# Substitutions in a minibinder against a FeoA-like protein

The target is a ferrous iron transporter FeoA-like domain-containing protein from Gammaproteobacteria.

Target sequence: MSINGKTLASLKRGQKGVIAAVDASDPQVQRLMVLGLVEGAEVELAGCAIGGDPLEFRLFGTGISLRQEQARHFSVSAHEFGD

Starting binder sequence: SLKKALKIAEEIVKFAIKKGIIKPDYVEIRKGEKFYVIVGENPDKGTALVIVVLPEKIFIVLLGKKIRKKVVEELEKEVEKYRKLIKISFKYLN

Modelled complex:
Amino acid sequence: MSINGKTLASLKRGQKGVIAAVDASDPQVQRLMVLGLVEGAEVELAGCAIGGDPLEFRLFGTGISLRQEQARHFSVSAHEFGD
Amino acid sequence: SLKKALKIAEEIVKFAIKKGIIKPDYVEIRKGEKFYVIVGENPDKGTALVIVVLPEKIFIVLLGKKIRKKVVEELEKEVEKYRKLIKISFKYLN
Repeated sequence: MSINGKTLASLKRGQKGVIAAVDASDPQVQRLMVLGLVEGAEVELAGCAIGGDPLEFRLFGTGISLRQEQARHFSVSAHEFGD
Repeated sequence: SLKKALKIAEEIVKFAIKKGIIKPDYVEIRKGEKFYVIVGENPDKGTALVIVVLPEKIFIVLLGKKIRKKVVEELEKEVEKYRKLIKISFKYLN
């Protein structure tokens, strides 16, 4: 839940965010963290599939697909450039 | 520099292996355009150590429910030795 913040699901196409916090209570989220989706990682939303889901992210130069419900577990800094 | 940051991250990985936090056979390094991600695991304990290596900073996340507090403190202490050389963020998630 991100009342005053944004998650990876909140990024717009082409926008980058730095992960600020991860809701790691779900084992599937922990598996995503092992791929490098952890605090400090810079992630870009590159696009989405037809229908808007899954979302296509770039993580350190590699592509990763997340469904929106997965992406919501990754808070991004509200202080990303421009905030 | 990225070379300096990577060397520091490698020393931290070596320490984590020595303490049994991760296993040497379960360490992978992923190289990006201007960064590295190092992932180490101990599948028997459900432990993972993820290190994002940038030219001027290192982010470290330790994941696991079965890691004894003393062992976490030993890793934190080892990491502290390098804070004078590079900016480091360390977080243990349990």

All structures and effects described here are computed predictions, and none has been confirmed by experiment.

## The binder's first strand

Note on G32N: predicted binding goes up. Binder Gly32 only grazes target Phe60, whereas Asn32 packs against it, probably because a side chain can cover ring surface that glycine leaves exposed. Nearby, binder Phe35 gains contact with target Ala41, and binder Lys34 forms a salt bridge with target Glu42, although it also approaches the like charge of target Lys16. This variant becomes the parent sequence, on which further substitutions are made and against which they are judged.

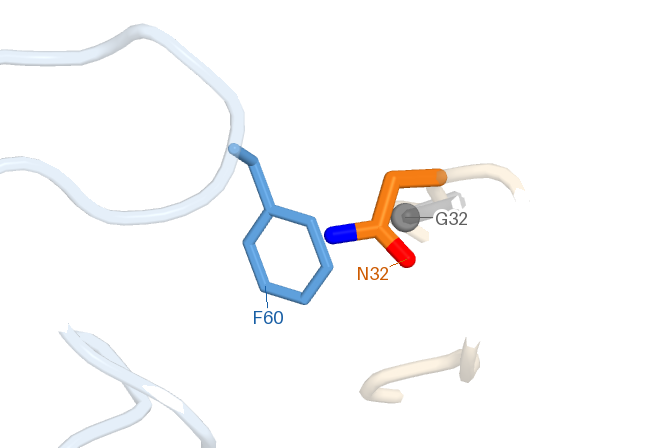
G32N beside target Phe60, with the old binder laid onto the new pose; the old side chain is gray, the new one orange and the target residue blue. Each close-up shows one of several predicted models, with close polar atoms joined by dashes; the discussion ignores those that don't recur across predictions.

Scoring R30F suggests much poorer binding to the target. Binder Arg30 donates a hydrogen bond to the backbone of target Leu35 and rests against target Phe60. With phenylalanine here, the binder cannot be placed reliably. An aromatic ring offers packing surface but no comparable donor, so the missing hydrogen bond is a likely cause. Arg30 stays.

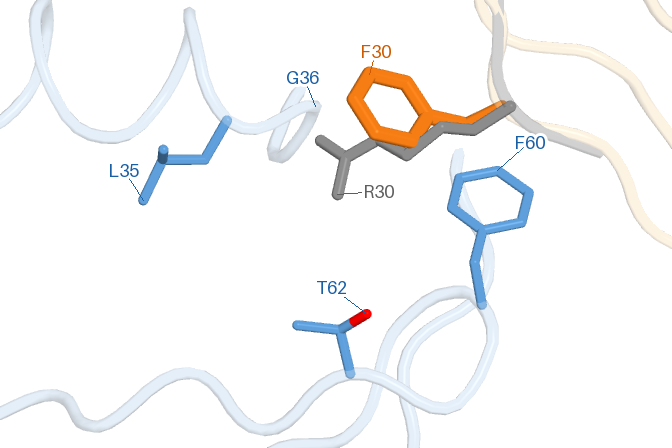
R30F laid onto the parent's pose, with target Leu35, Gly36, Phe60 and Thr62.

Predicted affinity for the N32A variant goes down sharply. Binder Asn32 lies against target Phe60 in the parent sequence, but the alanine variant yields no dependable model of the complex. A methyl group apparently cannot replace the longer, polar side chain. The size of the drop is harder to explain, since the starting design docks with only glycine here. Asn32 is kept.

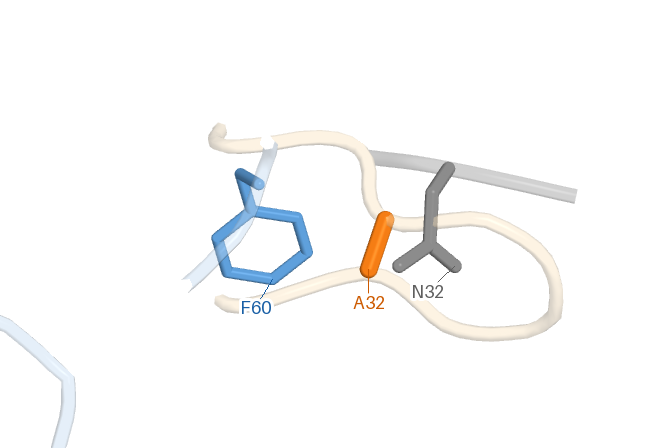
N32A laid onto the parent's pose, beside target Phe60.

## The fourth strand and the loop at binder position 34

L63T may render the binder, by prediction, far less potent at binding the target than the parent sequence. Binder Leu63, on the fourth strand, packs against Gln30 and Met33 in a target helix, and the threonine variant has no trustworthy docked arrangement. Threonine is shorter and more polar, so it probably cannot supply the nonpolar surface that suits a methionine neighbor. The substitution is dropped.

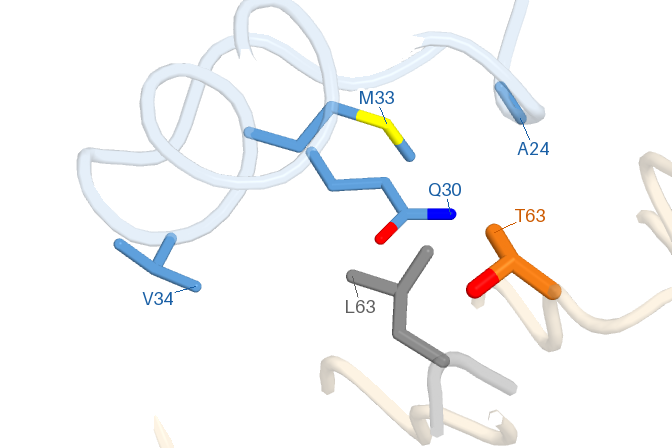
L63T with target Ala24, Gln30, Met33 and Val34.

With K34M installed, the design is expected to prove a far inferior binder. Binder Lys34 sits in a loop, paired with target Glu42 and close to target Lys16. Methionine keeps a long, flexible chain but removes the charge, and the binder's placement becomes uncertain. This suggests that the salt bridge is worth more than relief from the neighboring positive charge. Lys34 remains.

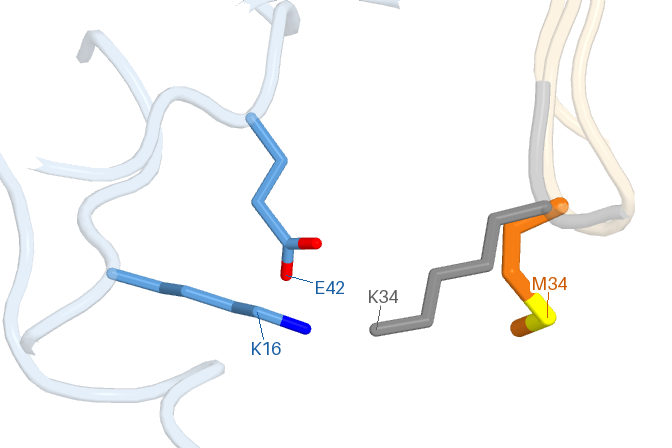
K34M laid onto the parent's pose, with target Lys16 and Glu42.

Bottom line on V61T: improved predicted binding. On the binder's fourth strand, Val61 and Thr61 both pack against target Val38. Threonine has nearly the same branched shape as valine, with a hydroxyl in place of one methyl, which may explain why the contact survives. The only other change is that binder Phe35 loses contact with target Ala41, so the contacts do not account for the gain. V61T joins the parent sequence.

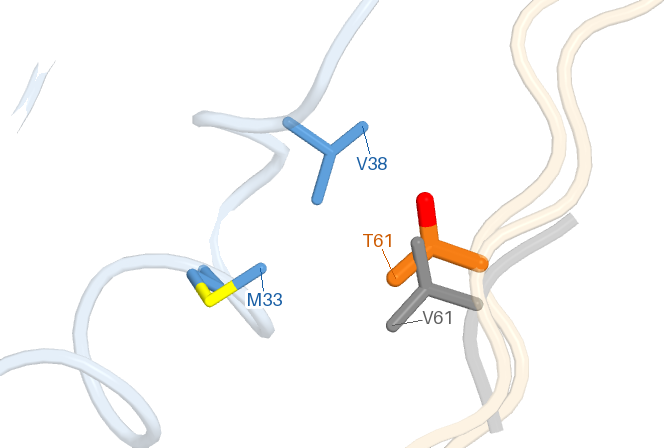
V61T with target Met33 and Val38.

Note on F59W: modelled binding goes down. Binder Phe59, also on the fourth strand, lies over target Glu39 and Gly40, where glycine leaves the backbone accessible to a flat ring. Trp59 touches the same residues and reaches no new partner. Its larger ring may fit less comfortably, although the contacts alone do not show why. Phe59 is retained.

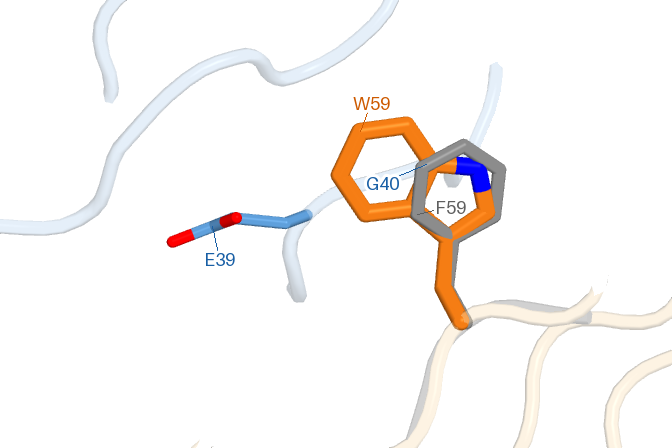
F59W with target Glu39 and Gly40.

## Around target Glu39 and Phe60

Scoring R30P suggests much poorer binding to the target. The links from binder Arg30 to target Leu35 and Phe60 give way to a contact between Pro30 and target Val34, and the binder shifts position. Binder Lys34 now meets target Gly61, and binder Val52 meets target Val38 and Phe60. In exchange, binder Phe35, Val37 and Glu41 lose their respective contacts with target Glu42, Phe60 and Val34. Proline cannot donate the hydrogen bond and tends to disrupt strands, and either property could contribute. The parent sequence is unchanged.

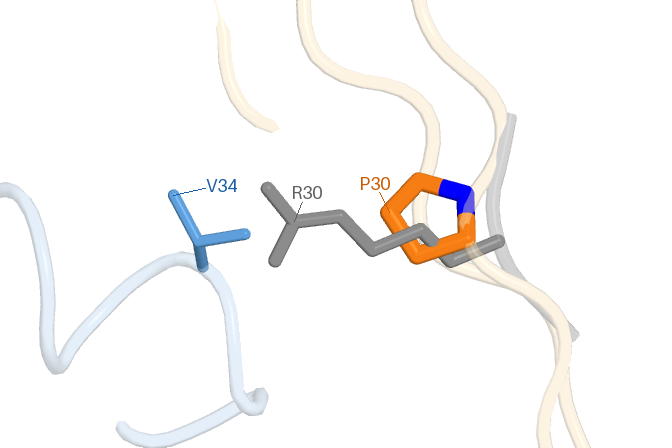
R30P beside target Val34, with the old binder laid onto the new pose.

Predicted affinity for the S89T variant stays about the same. Ser89, on the binder's fifth strand, makes only glancing contact with target Glu39, as does Thr89. The hydroxyl is preserved, and the added methyl seems to find nothing useful to cover. The substitution is not carried forward.

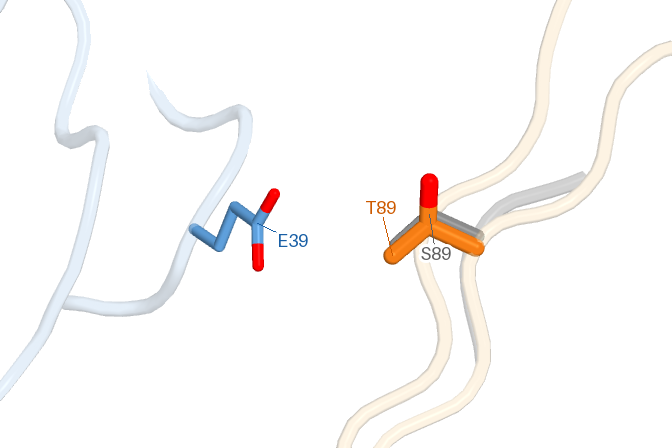
S89T beside target Glu39.

K34H/F59L is predicted to leave the binder far less potent than the parent sequence at binding the target. In the parent, binder Lys34 pairs with target Glu42 and binder Phe59 covers target Glu39 and Gly40, whereas the variant cannot be docked with confidence. Histidine is shorter than lysine and mostly uncharged at neutral pH, and leucine lacks a flat ring. The result agrees with K34M, but the loss cannot be assigned to either substitution alone. Neither is kept.

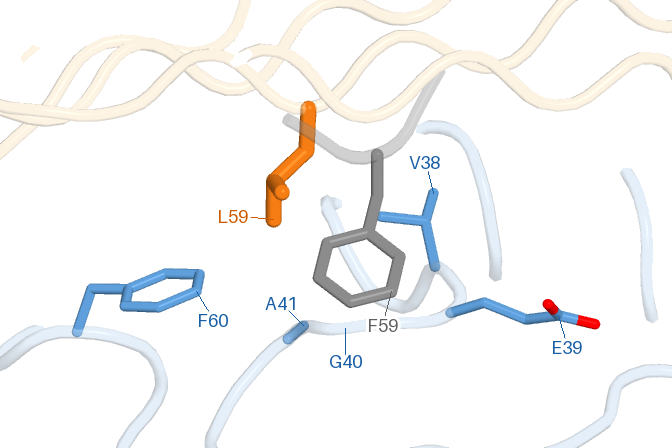
F59L, from K34H/F59L, with target Val38, Glu39, Gly40, Ala41 and Phe60.

With V37M installed, the design is expected to prove a superior binder. Val37, on the binder's second strand, touches target Phe60, and Met37 keeps that contact while extending to target Gly36. A longer, flexible, nonpolar chain plausibly fills the space between these loop residues better.

Elsewhere, binder Lys34 adds packing against target Glu42, binder Phe35 regains target Ala41, and binder Ser89 forms a hydrogen bond with target Glu39. Binder Val39 and Val52 lose contact with target Val34 and Ala41, respectively. V37M enters the parent sequence.

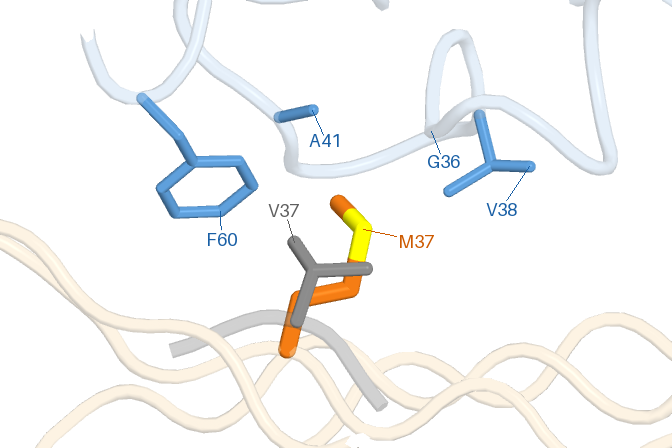
V37M with target Gly36, Val38, Ala41 and Phe60.

## The flanks of the interface

Bottom line on F35G/L93V: improved binding in the prediction. Binder Phe35, on the second strand, packs against target Ala41, Glu42 and Phe60, whereas Gly35 only brushes Phe60. On the fifth strand, binder Leu93 contacts target Ala24 and Met33, whereas Val93 contacts target Gln30.

Binder Ala48, Val52 and Leu63 gain packing against target Val34, Ala41 and Gln30, respectively. Binder Lys34 is no longer close to target Lys16, although binder Ser89 loses its hydrogen bond to target Glu39. The smaller side chains may let the sheet settle more favorably, but neither substitution is tested alone. Both pass into the parent sequence.

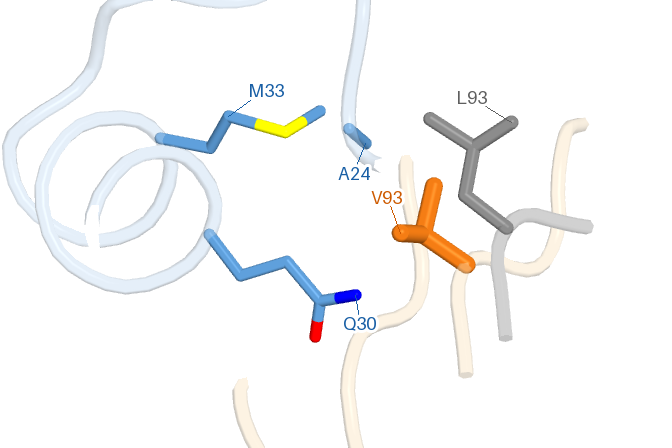
L93V, from F35G/L93V, with target Ala24, Gln30 and Met33.

Note on R30I: computed binding goes down. Binder Ile30 preserves the packing that Arg30 makes against target Phe60 but loses the hydrogen bond to the backbone of target Leu35. Together with the phenylalanine and proline variants, this suggests that nonpolar contact alone is insufficient here, even from a residue well suited to a strand. Arg30 stays.

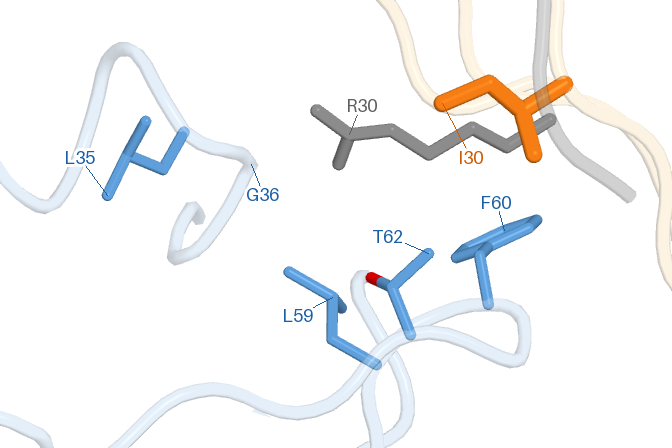
R30I with target Leu35, Gly36, Leu59, Phe60 and Thr62.

Scoring K31L suggests essentially unchanged binding to the target. Whether lysine or leucine, this first-strand binder residue only skims target Phe60 and Gly61, so its chemistry probably matters little. Farther away, binder Val93 gains contact with target Met33, while binder Asn94 loses a backbone hydrogen bond to target Gln30. The parent sequence keeps Lys31.

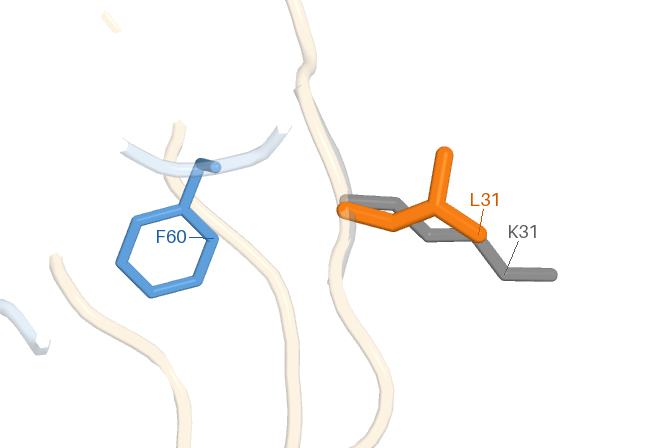
K31L beside target Phe60.

## The third strand and its surroundings

Predicted affinity for the V52R/K65F variant goes down. Binder Val52, on the third strand, packs against target Gly40 and Ala41. Arg52 forms a hydrogen bond to the backbone of target Gly40 and packs against Gly40 and Phe60, but gives up Ala41. In a binder loop, Lys65 lightly touches target Gln30, whereas Phe65 finds no consistent partner. The cost could come from partly burying a large charged group, from exposing an aromatic ring, or from both. The new hydrogen bond is apparently not enough to compensate, and the pair is set aside.

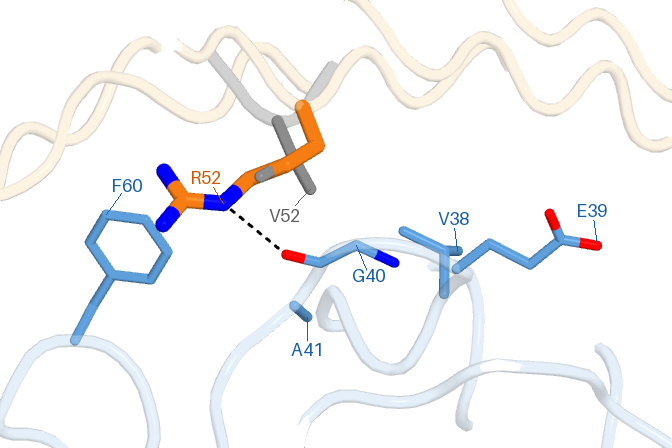
V52R, from V52R/K65F, with target Val38, Glu39, Gly40, Ala41 and Phe60.

V50A may leave the binder, as modelled, about as potent at binding the target as the parent sequence. Binder Val50, on the third strand, rests against target Val38, and the smaller Ala50 still reaches it. Meanwhile, binder Leu63 trades target Gln30 for target Val34. A single methyl group seems sufficient at position 50 but offers no advantage, so Val50 is retained.

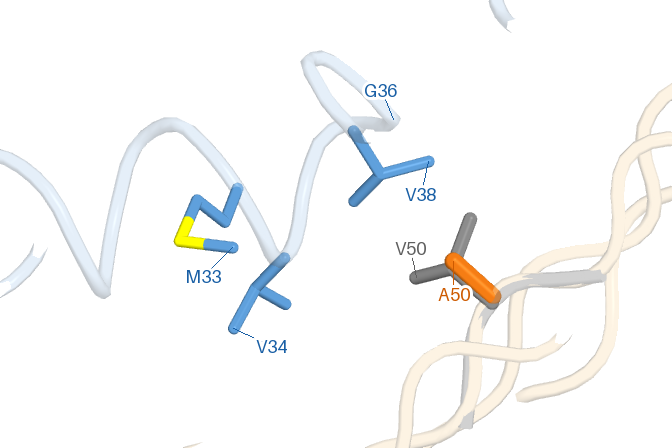
V50A with target Met33, Val34, Gly36 and Val38.

## The interface as a whole

The best design in the series is G32N/F35G/V37M/V61T/L93V. It is predicted to bind far better than the starting design, and its interface is modelled with confidence.

Final binder sequence: SLKKALKIAEEIVKFAIKKGIIKPDYVEIRKNEKGYMIVGENPDKGTALVIVVLPEKIFITLLGKKIRKKVVEELEKEVEKYRKLIKISFKYVN

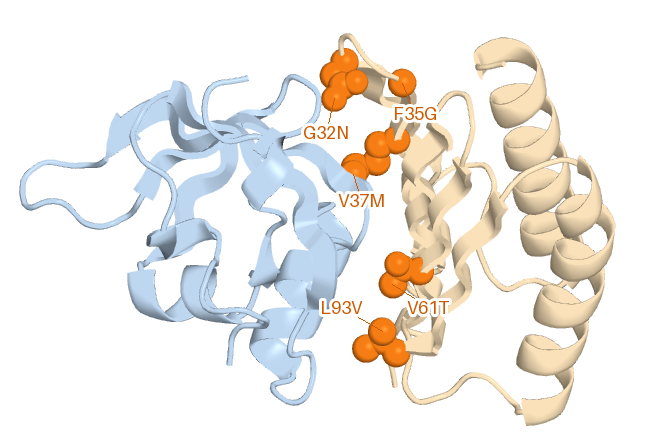
The whole final complex, with the target pale blue, the binder pale orange and the side chains that differ from the start as orange spheres.

The predictions favor a binder that surrounds target Phe60 with Arg30, Asn32 and Met37. Position 30 appears to need a long hydrogen bond donor that reaches the backbone of target Leu35. Position 32 prefers asparagine to glycine or alanine, and position 37 benefits from a flexible nonpolar chain that extends to target Gly36. Positive charges complement the target's acidic residues: binder Lys34 pairs with target Glu42 and Glu80, and binder Lys91, which is never varied, pairs with target Glu39.

Across the binder's sheet, the favored residues are Phe59 over target Glu39 and Gly40, Leu63 against target Gln30 and Met33, and compact side chains at positions 50 and 61 against target Val38, with threonine preferred to valine at 61. Small residues at binder positions 35 and 93 are supported only as a pair, while the substitutions tried at 31 and 89 make little difference.

The predictions argue against nonpolar replacements for binder Arg30, trimming Asn32 to alanine, removing the charge of Lys34, enlarging Phe59 to tryptophan, replacing Leu63 with a short polar residue, and combining Arg52 with Phe65.